The target is a protein-disulfide reductase from Mollusca.

Target sequence: MALEKLSGKVVKKGKDVDLSEFDVVGLYFSAHWCPPCRGFTPELAKFYETPGERAPGTKFEIVFISSDRDQGSFDEYYGEMPWAALKFDERDTKTELAGMFQVRGIPTLVILDGKTGETLDAQARNTVMEMIDAKDFNKDKWGK

Starting antibody Fv, with heavy chain (HC) and light chain (LC) each numbered sequentially: VH: EVQLVESGGGLIQPGGSLRLSCAASGFTFSLYKMSWVRQAPGKGLEWVSVITWDDKAYYADSVKGRFTISRDNSKNTLYLQMNSLRAEDTAVYYCARGFLTFLVYWGQGTLVTVSS VL: DIQMTQSPSSVSASVGDRVTITCRASQGIDDYLAWYQQKPGKAPKLLIYAANFLDSGVPSRFSGSGSGTDFTLTISSLQPEDFATYYCQQSYSSPKLTFGPGTKVDIK

The predicted pose of the binder on its target:
């Protein structure tokens, strides 16, 4: 489903990424021109960097799905992120994913089971902020 | 936890050279841009340099041509090579890691004194 | 280059006071503005980024506002641990960054 649409289209700092390697996959809909996105992205990075409080051995990856206007804006924004991204020229895939998850605004974070593609949390931005505020980076809240 | 530890500061004569190091831990060093910021005694903060994840380097005009920022991802270490040092380079030098354009994590600083 | 100014350069205040610090950019910088707190002998600490977002762990008595050229940091009820120097920083000209000159908040 969603993960199949991403197959062969995801890079991390210039390297191809095989999302089937991961137990949990986050889809992060965002853009550099968006002030709330610039507010959330640093907090998401803190969450991404805090693996020690979740189940040991759980592989977690985030895929940036850009709503930036052009490749140059994408490159500037993505260059600040520590995670993977959908290739910017995959605009049809971005549109399909946004429709599939009914993304009506950005930032939006959707959490998927990396093996089944099941949606675990369609509004994970709030969940991430709660975890950071509580200083509890345990991803068990996603029922895995 | 993110930790940044600067070293290599000291007393040097004008025209001399010095290399600062910043040892990083608690994060995947190679994924992040890293910055140097300095503070002269009793003065404010001044941005010095930044190096991106893909090794693009940028400098403040006051140090351009004299300072070189670099990184060694295999050692999780950021460097600042300072040449042709001047009295106005006297400062505490901080290394910092940013998210986007903001500097979230800072080291404790290392003092560089340029004096005859 | 974008110059940053801060006002006042210093303020004397008592515990419980509302303190307001302003920062002005020489040109429009949208919301590319951060605030830092620095205590003597310590590294700066990020308080506010993107003009009005609190860094996680920063007390809710701190708030930021403004866009364009004029920005404000407010401490709603000053606490003993808030006596420090506060710096604004623009990043609109990234990769170049520019700090303001600082505002010292002292015990009255």
């Amino acid at each position: 489903m969603a993960l199949e649409k991403l197959s062969g289209k995801v890079v991390k700092k210039g390297k191809d990424v095989d999302l089937s390697e991961f137990d949990v996959v986050g889809l992060y809909f965002s853009a550099h021109w968006c002030p709330p996105c610039r507010g959330f992205t640093p907090e998401l990075a803190k969450f991404y960097e805090t693996p020690g409080e979740r189940a040991p051995g759980t592989k977690f990856e985030i895929v940036f799905i850009s709503s930036d206007r052009d490749q140059g804006s994408f490159d500037e924004y993505y260059g600040e992120m520590p995670w993977a991204a959908l290739k910017f020229d995959e605009r049809d895939t971005k549109t399909e994913l946004a429709g599939m998850f009914q993304v009506r605004g950005i930032p939006t974070l959707v959490i998927l089971d990396g093996k089944t593609g099941e949606t675990l949390d369609a509004q994970a931005r709030n969940t991430v902020m709660e975890m950071i505020d509580a200083k509890d980076f345990n991803k068990d809240k996603w029922g895995k | 936890e993110v930790q940044l530890v600067e070293s290599g500061g000291g007393l040097i004569q004008p025209g001399g050279s010095l290399r600062l190091s910043c040892a990083a831990s608690g994060f995947t060093f190679s994924l992040y841009k890293m910055s140097w910021v300095r503070q002269a005694p009793g003065k404010g903060l001044e941005w010095v340099s930044v190096i991106t994840w893909d090794d693009k380097a940028y400098y403040a005009d006051s140090v351009k041509g004299r300072f070189t920022i670099s990184r060694d991802n295999s050692k999780n270490t950021l460097y600042l090579q300072m040449n042709s040092l001047r009295a106005e380079d006297t400062a505490v030098y901080y290394c910092a890691r940013g998210f986007l354009t903001f500097l979230v994590y800072w080291g404790q600083g290392t003092l560089v004194t340029v004096s005859s | 280059d974008i110059q940053m100014t801060q006002s006042p350069s210093s303020v004397s205040a008592s515990v419980g006071d509302r303190v307001t610090i302003t920062c002005r950019a020489s040109q429009g910088i949208d919301d590319y503005l951060a605030w830092y707190q620095q205590k003597p002998g310590k590294a700066p600490k990020l308080l506010i980024y993107a003009a009005n977002f609190l860094d996680s762990g920063v007390p809710s008595r701190f708030s930021g506002s403004g866009s364009g050229t004029d920005f404000t940091l407010t401490i709603s009820s000053l606490q003993p641990e808030d006596f420090a120097t506060y710096y604004c920083q623009q990043s609109y000209s990234s990769p170049k960054l520019t700090f303001g000159p600082g505002t010292k908040v002292d015990i009255k």

All structures and changes in binding described here come from computational prediction, not from measurement.

Design 1 swaps HC leucine 100 to valine, in CDR-H3, and is a poorer predicted binder than the start, which remains the baseline. Valine is shorter and branches closer to the backbone, but neither antibody can be placed reliably on the target, so no contact explains the difference.

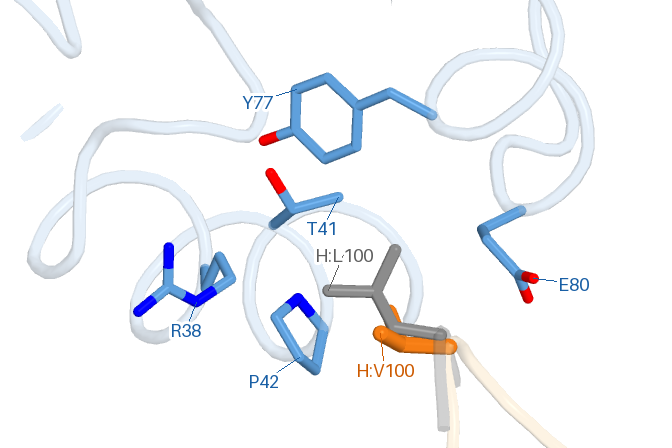
HC leucine 100 to valine, with the old side chain gray, the new one orange, and target Arg38, Tyr77 and Glu80 blue. Throughout, dashed lines are the polar contacts of just the one model drawn; the text goes by what most predictions agree on, which may be fewer bonds.

Design 2 changes LC serine 94 to arginine, in CDR-L3, which is expected to help greatly. With serine the binding orientation is uncertain. Now a defined complex appears, in which the arginine lies against target Glu76 and forms a salt bridge with it. A long, positive side chain probably reaches an acid that serine cannot. This becomes the baseline.

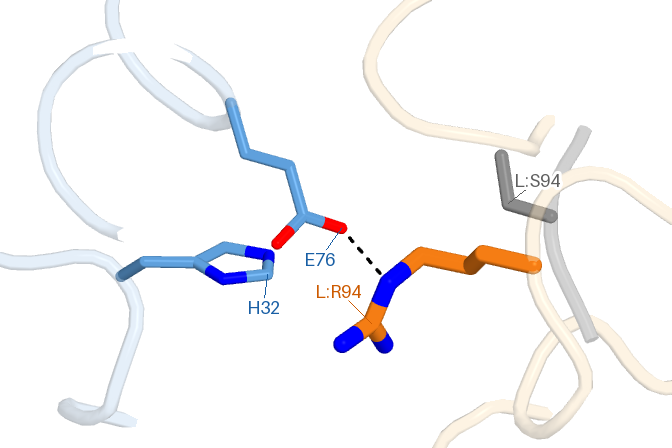
LC serine 94 to arginine, with target His32 and Glu76.

Swapping LC phenylalanine 53 to tyrosine, in CDR-L2, leaves predicted binding about level. Either ring rests on target Gly39, and the added hydroxyl finds no partner. Phenylalanine stays.

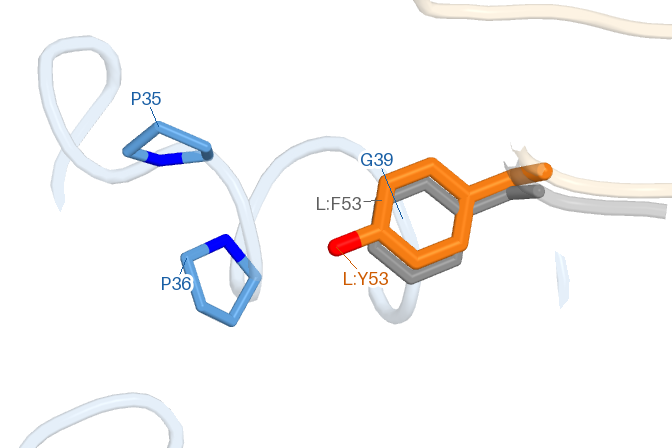
LC phenylalanine 53 to tyrosine, with target Pro35, Pro36 and Gly39.

Design 4 pairs LC aspartate 31 to leucine, in CDR-L1, with LC serine 56 to glutamate, in CDR-L2. It is a far poorer predicted binder and is dropped. In the baseline, LC Asp31 makes a salt bridge with target Arg38, and LC Ser56 hydrogen-bonds to target Glu43 and Lys46. The variant has no dependable placement. Losing the salt bridge could be responsible, as could bringing a negative charge near target Glu43.

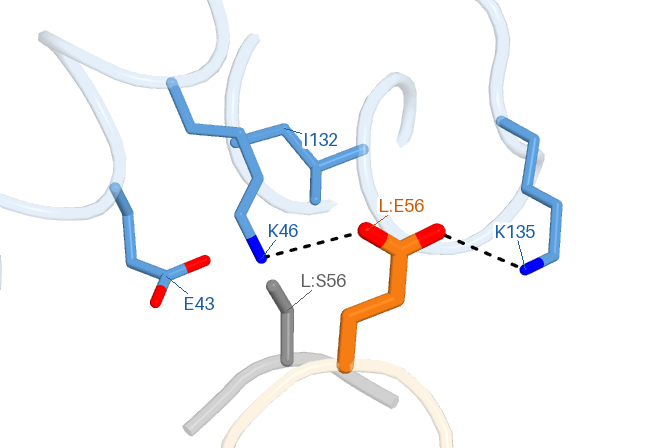
LC serine 56 to glutamate, with target Glu43 and Lys46.

HC leucine 100 to tryptophan is expected to make little difference. Both residues contact target Arg38, Tyr77 and Glu80, with a backbone hydrogen bond to the last. Tryptophan also reaches target His32, and LC Ser56 gains a backbone hydrogen bond to target Glu43. Extra contacts need not improve a design, and leucine is retained.

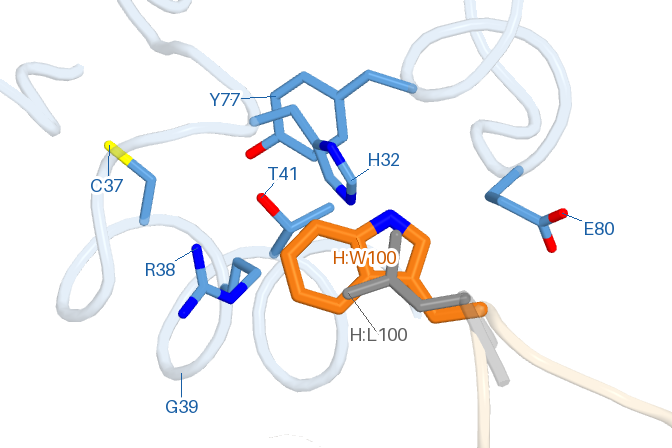
HC leucine 100 to tryptophan, with target His32, Arg38, Tyr77 and Glu80.

Design 6 combines HC phenylalanine 99 to asparagine, in CDR-H3, with LC aspartate 31 to tryptophan. Together they are expected to hurt badly. The phenylalanine had covered target Thr41 and Pro42, while the aspartate paired with target Arg38. With both a nonpolar contact and a charge pair removed, no convincing complex is predicted. Either swap could be the cause, and neither is kept.

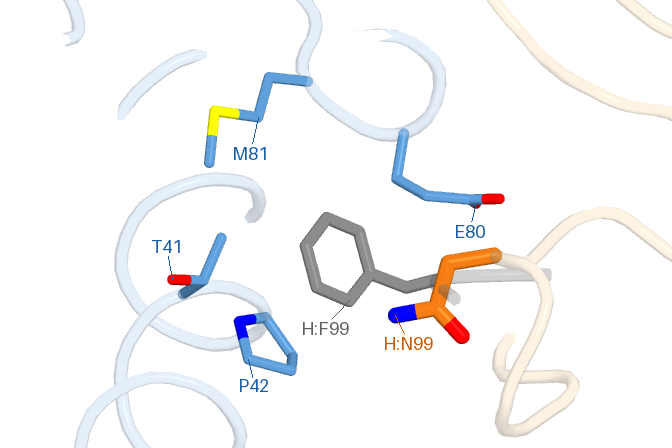
HC phenylalanine 99 to asparagine, overlaid on the baseline's pose, with target Thr41, Pro42 and Glu80.

Changing LC arginine 94 to glycine gives a much poorer predicted binder. Glycine has no side chain to replace the packing and salt bridge with target Glu76, and the orientation becomes uncertain, as it was with serine. The arginine appears to anchor the complex, and it stays.

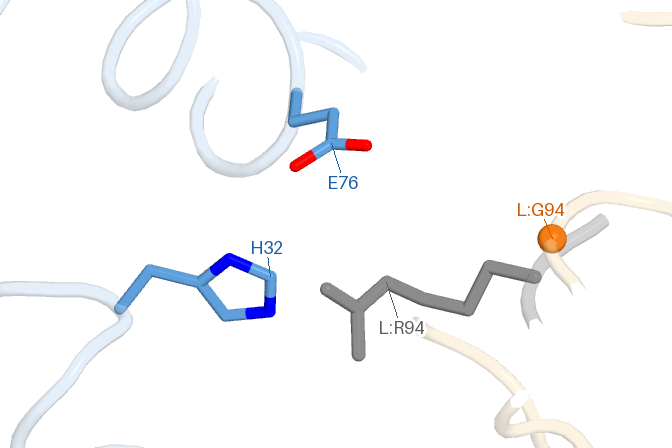
LC arginine 94 to glycine, with target His32 and Glu76.

Design 8 swaps LC tyrosine 49 to methionine, in the framework. It is a better predicted binder and becomes the baseline. Tyrosine lay against target Gly39 and Pro42, hydrogen-bonding to the Gly39 backbone and to target Glu43. Methionine gives up those bonds but packs against all three residues. Elsewhere, HC Trp53 gains a hydrogen bond to the backbone of target Gly79, HC Phe102 meets target Pro42, and LC Asp31 meets target Pro35. The flexible side chain may let this particular interface settle more closely.

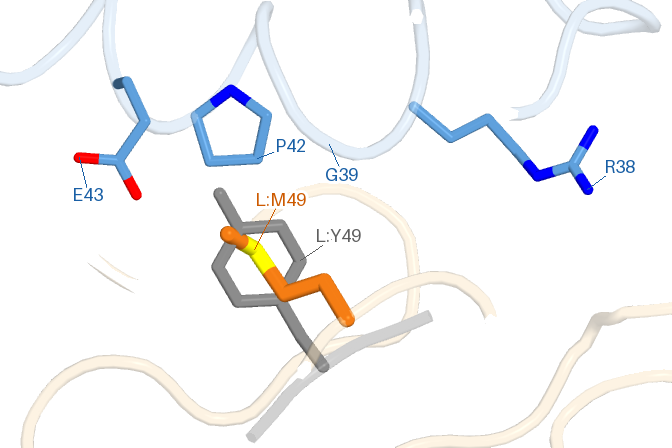
LC tyrosine 49 to methionine, with target Gly39, Pro42 and Glu43.

Two CDR-H3 swaps, HC phenylalanine 99 to asparagine and HC phenylalanine 102 to serine, are jointly expected to hurt severely. Both rings had touched target Pro42, with HC Phe99 also covering target Thr41, Ala45 and Glu80. The variant cannot be positioned with confidence, plausibly because small polar groups cover this patch poorly. The effects of the two swaps cannot be separated, and the baseline stands.

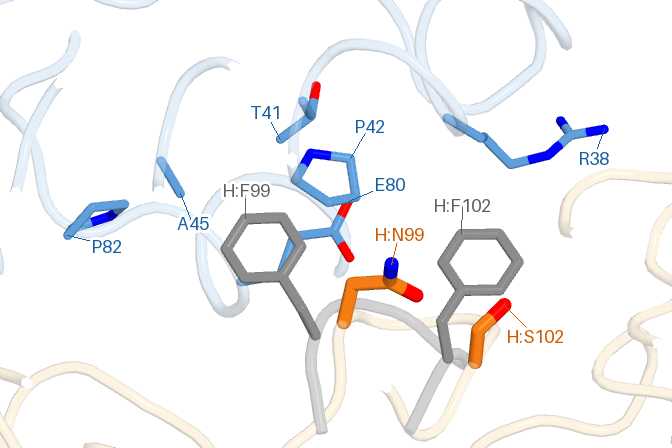
HC phenylalanine 99 to asparagine and phenylalanine 102 to serine, with target Thr41, Pro42 and Ala45.

Design 10 changes HC phenylalanine 99 to isoleucine and HC threonine 101 to glycine. The pair is expected to help, and both enter the baseline. Isoleucine keeps only the contact with target Pro42, and neither residue at HC 101 touches the target consistently. HC Leu31 now meets target Lys12, LC Asp30 forms a salt bridge with target Arg38, and LC Tyr32 hydrogen-bonds to target His32. Meanwhile, HC Trp53 loses its bond to target Gly79, and HC Leu100 and Phe102 leave target Pro42. The benefit may come from a shift in the overall fit, and neither swap can be credited alone.

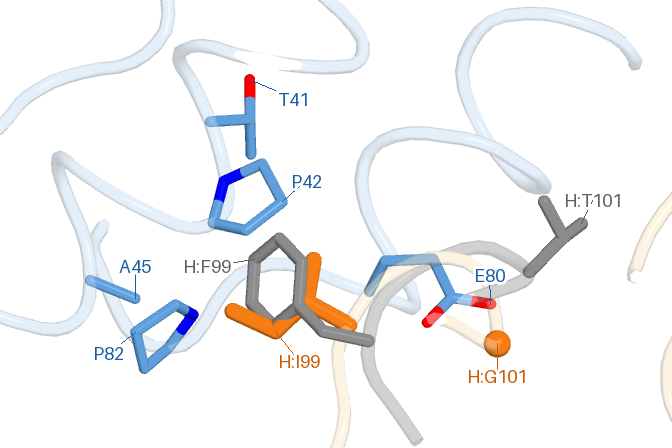
HC phenylalanine 99 to isoleucine and threonine 101 to glycine, with target Thr41, Pro42 and Glu80.

Swapping LC methionine 49 to tyrosine is predicted to be roughly neutral. The hydrogen bonds to target Gly39 and Glu43 return, but LC Phe53 loses contact with target Phe40, Glu43 and Met129. These changes may cancel, which suggests that methionine's earlier advantage depends on its surroundings. Methionine remains.

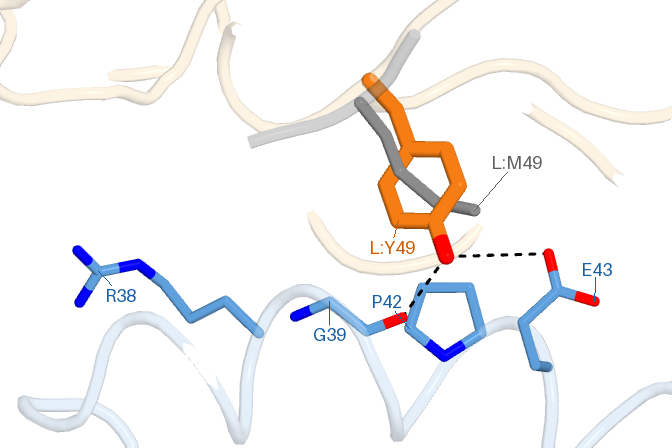
LC methionine 49 to tyrosine, with target Gly39, Pro42 and Glu43.

Design 12 joins HC leucine 31 to glutamate, in CDR-H1, with LC aspartate 31 to threonine. Predicted binding hardly moves. The glutamate keeps leucine's contact with target Pro82 and replaces packing against target Lys12 with a salt bridge. The threonine offers target Arg38 a hydrogen bond in place of a salt bridge. One charge pair gained may offset one lost, and the baseline is unchanged.

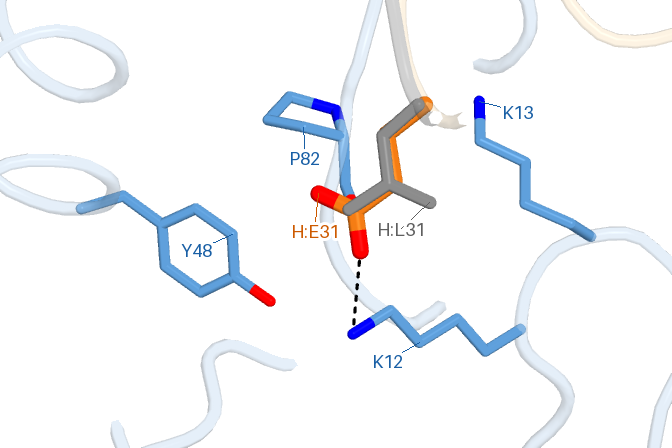
HC leucine 31 to glutamate, with target Lys12 and Pro82.

HC glycine 26 to asparagine, in CDR-H1, together with LC tyrosine 32 to leucine, in CDR-L1, yields a better predicted binder and a new baseline. Either residue at HC 26 only grazes target Glu49. The tyrosine had hydrogen-bonded to target His32 and leaned on target Arg38, whereas leucine merely brushes them. These local contacts do not explain the gain. It may arise at HC Ile99, which now also reaches target Thr41, Ala45 and Glu80, though which swap allows this is unknown.

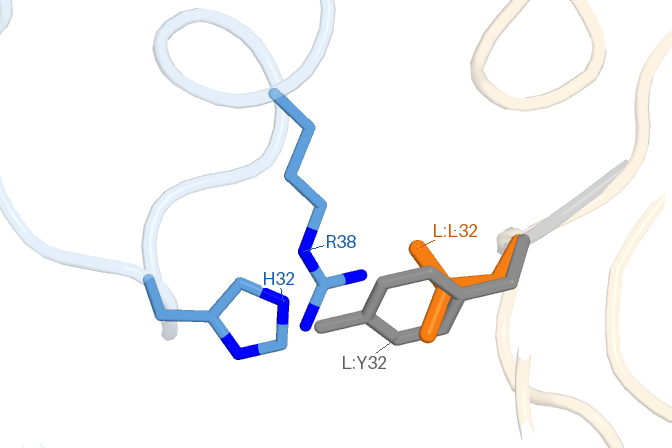
LC tyrosine 32 to leucine, with target His32 and Arg38.

Design 14 swaps HC isoleucine 99 to lysine, which is expected to hurt greatly. Isoleucine sat against target Thr41, Pro42, Ala45 and Glu80, and with lysine no reliable complex emerges. Despite the nearby acid, burying a charge against proline and alanine is probably too costly. Isoleucine is kept.

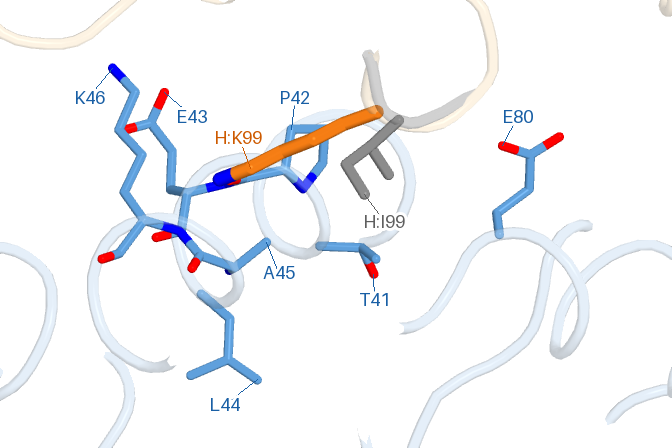
HC isoleucine 99 to lysine, overlaid on the baseline's pose, with target Thr41, Pro42, Ala45 and Glu80.

With HC tyrosine 32 to phenylalanine, in CDR-H1, and HC glycine 101 to leucine, design 15 is a far poorer predicted binder. Phenylalanine keeps tyrosine's contact with target Pro82 and adds target Glu49, while leucine, like glycine, only skims target Glu80. HC Leu31 loses its contact with target Lys12. Such modest changes do not account for so large a drop. Leucine might disturb a loop shape that glycine permits, but neither swap is tested alone. Both are discarded.

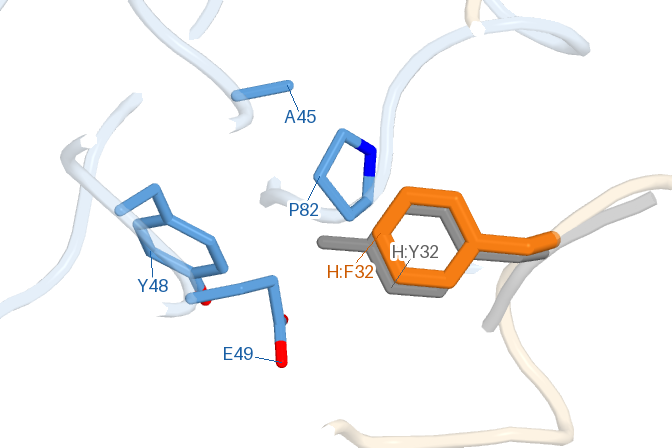
HC tyrosine 32 to phenylalanine, with target Glu49 and Pro82.

The best overall is design 13, a far better predicted binder than the start, with a confidently modelled interface. It carries HC Asn26, Ile99 and Gly101, and LC Leu32, Met49 and Arg94.

Its sequence: VH: EVQLVESGGGLIQPGGSLRLSCAASNFTFSLYKMSWVRQAPGKGLEWVSVITWDDKAYYADSVKGRFTISRDNSKNTLYLQMNSLRAEDTAVYYCARGILGFLVYWGQGTLVTVSS VL: DIQMTQSPSSVSASVGDRVTITCRASQGIDDLLAWYQQKPGKAPKLLIMAANFLDSGVPSRFSGSGSGTDFTLTISSLQPEDFATYYCQQSYSRPKLTFGPGTKVDIK

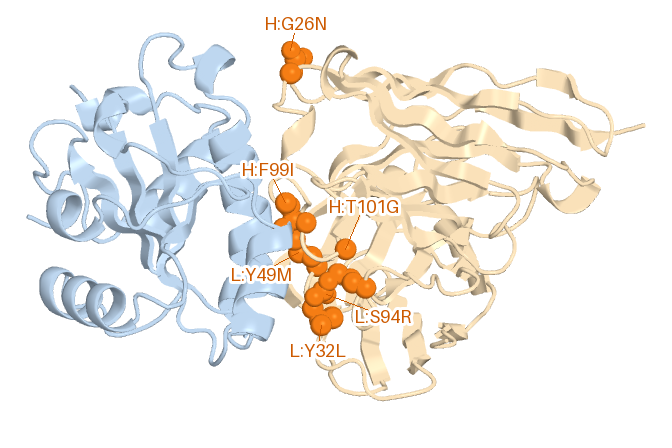
The final complex, with the target pale blue, the binder pale orange, and side chains that differ from the start as orange spheres.

Against this target, the predictions favor nonpolar packing supported by complementary charges. The clearest preference is for arginine at LC 94, which in the final complex pairs with target Glu76 and Glu80 and hydrogen-bonds to target His32. HC 99 suits a hydrophobic side chain, such as isoleucine or phenylalanine, against the target helix bearing Thr41, Pro42 and Ala45. At HC 100, leucine or tryptophan covers target Arg38, Tyr77 and Glu80. Methionine or tyrosine at LC 49 and an aromatic ring at LC 53 extend the packing along target Gly39 to Glu43.

Around these, LC Asp30 and Asp31 pair with target Arg38, HC Lys33 with target Glu80, and LC Asp55 with target Lys46, while LC Ser56 hydrogen-bonds to target Glu43 and Lys46, although none of these is tested singly. The predictions argue most directly against a small residue at LC 94 or lysine at HC 99. On the weaker evidence of paired swaps, they also disfavor small polar residues at HC 99 and 102, bulky hydrophobic ones at LC 31, glutamate at LC 56, and HC Leu101 combined with HC Phe32.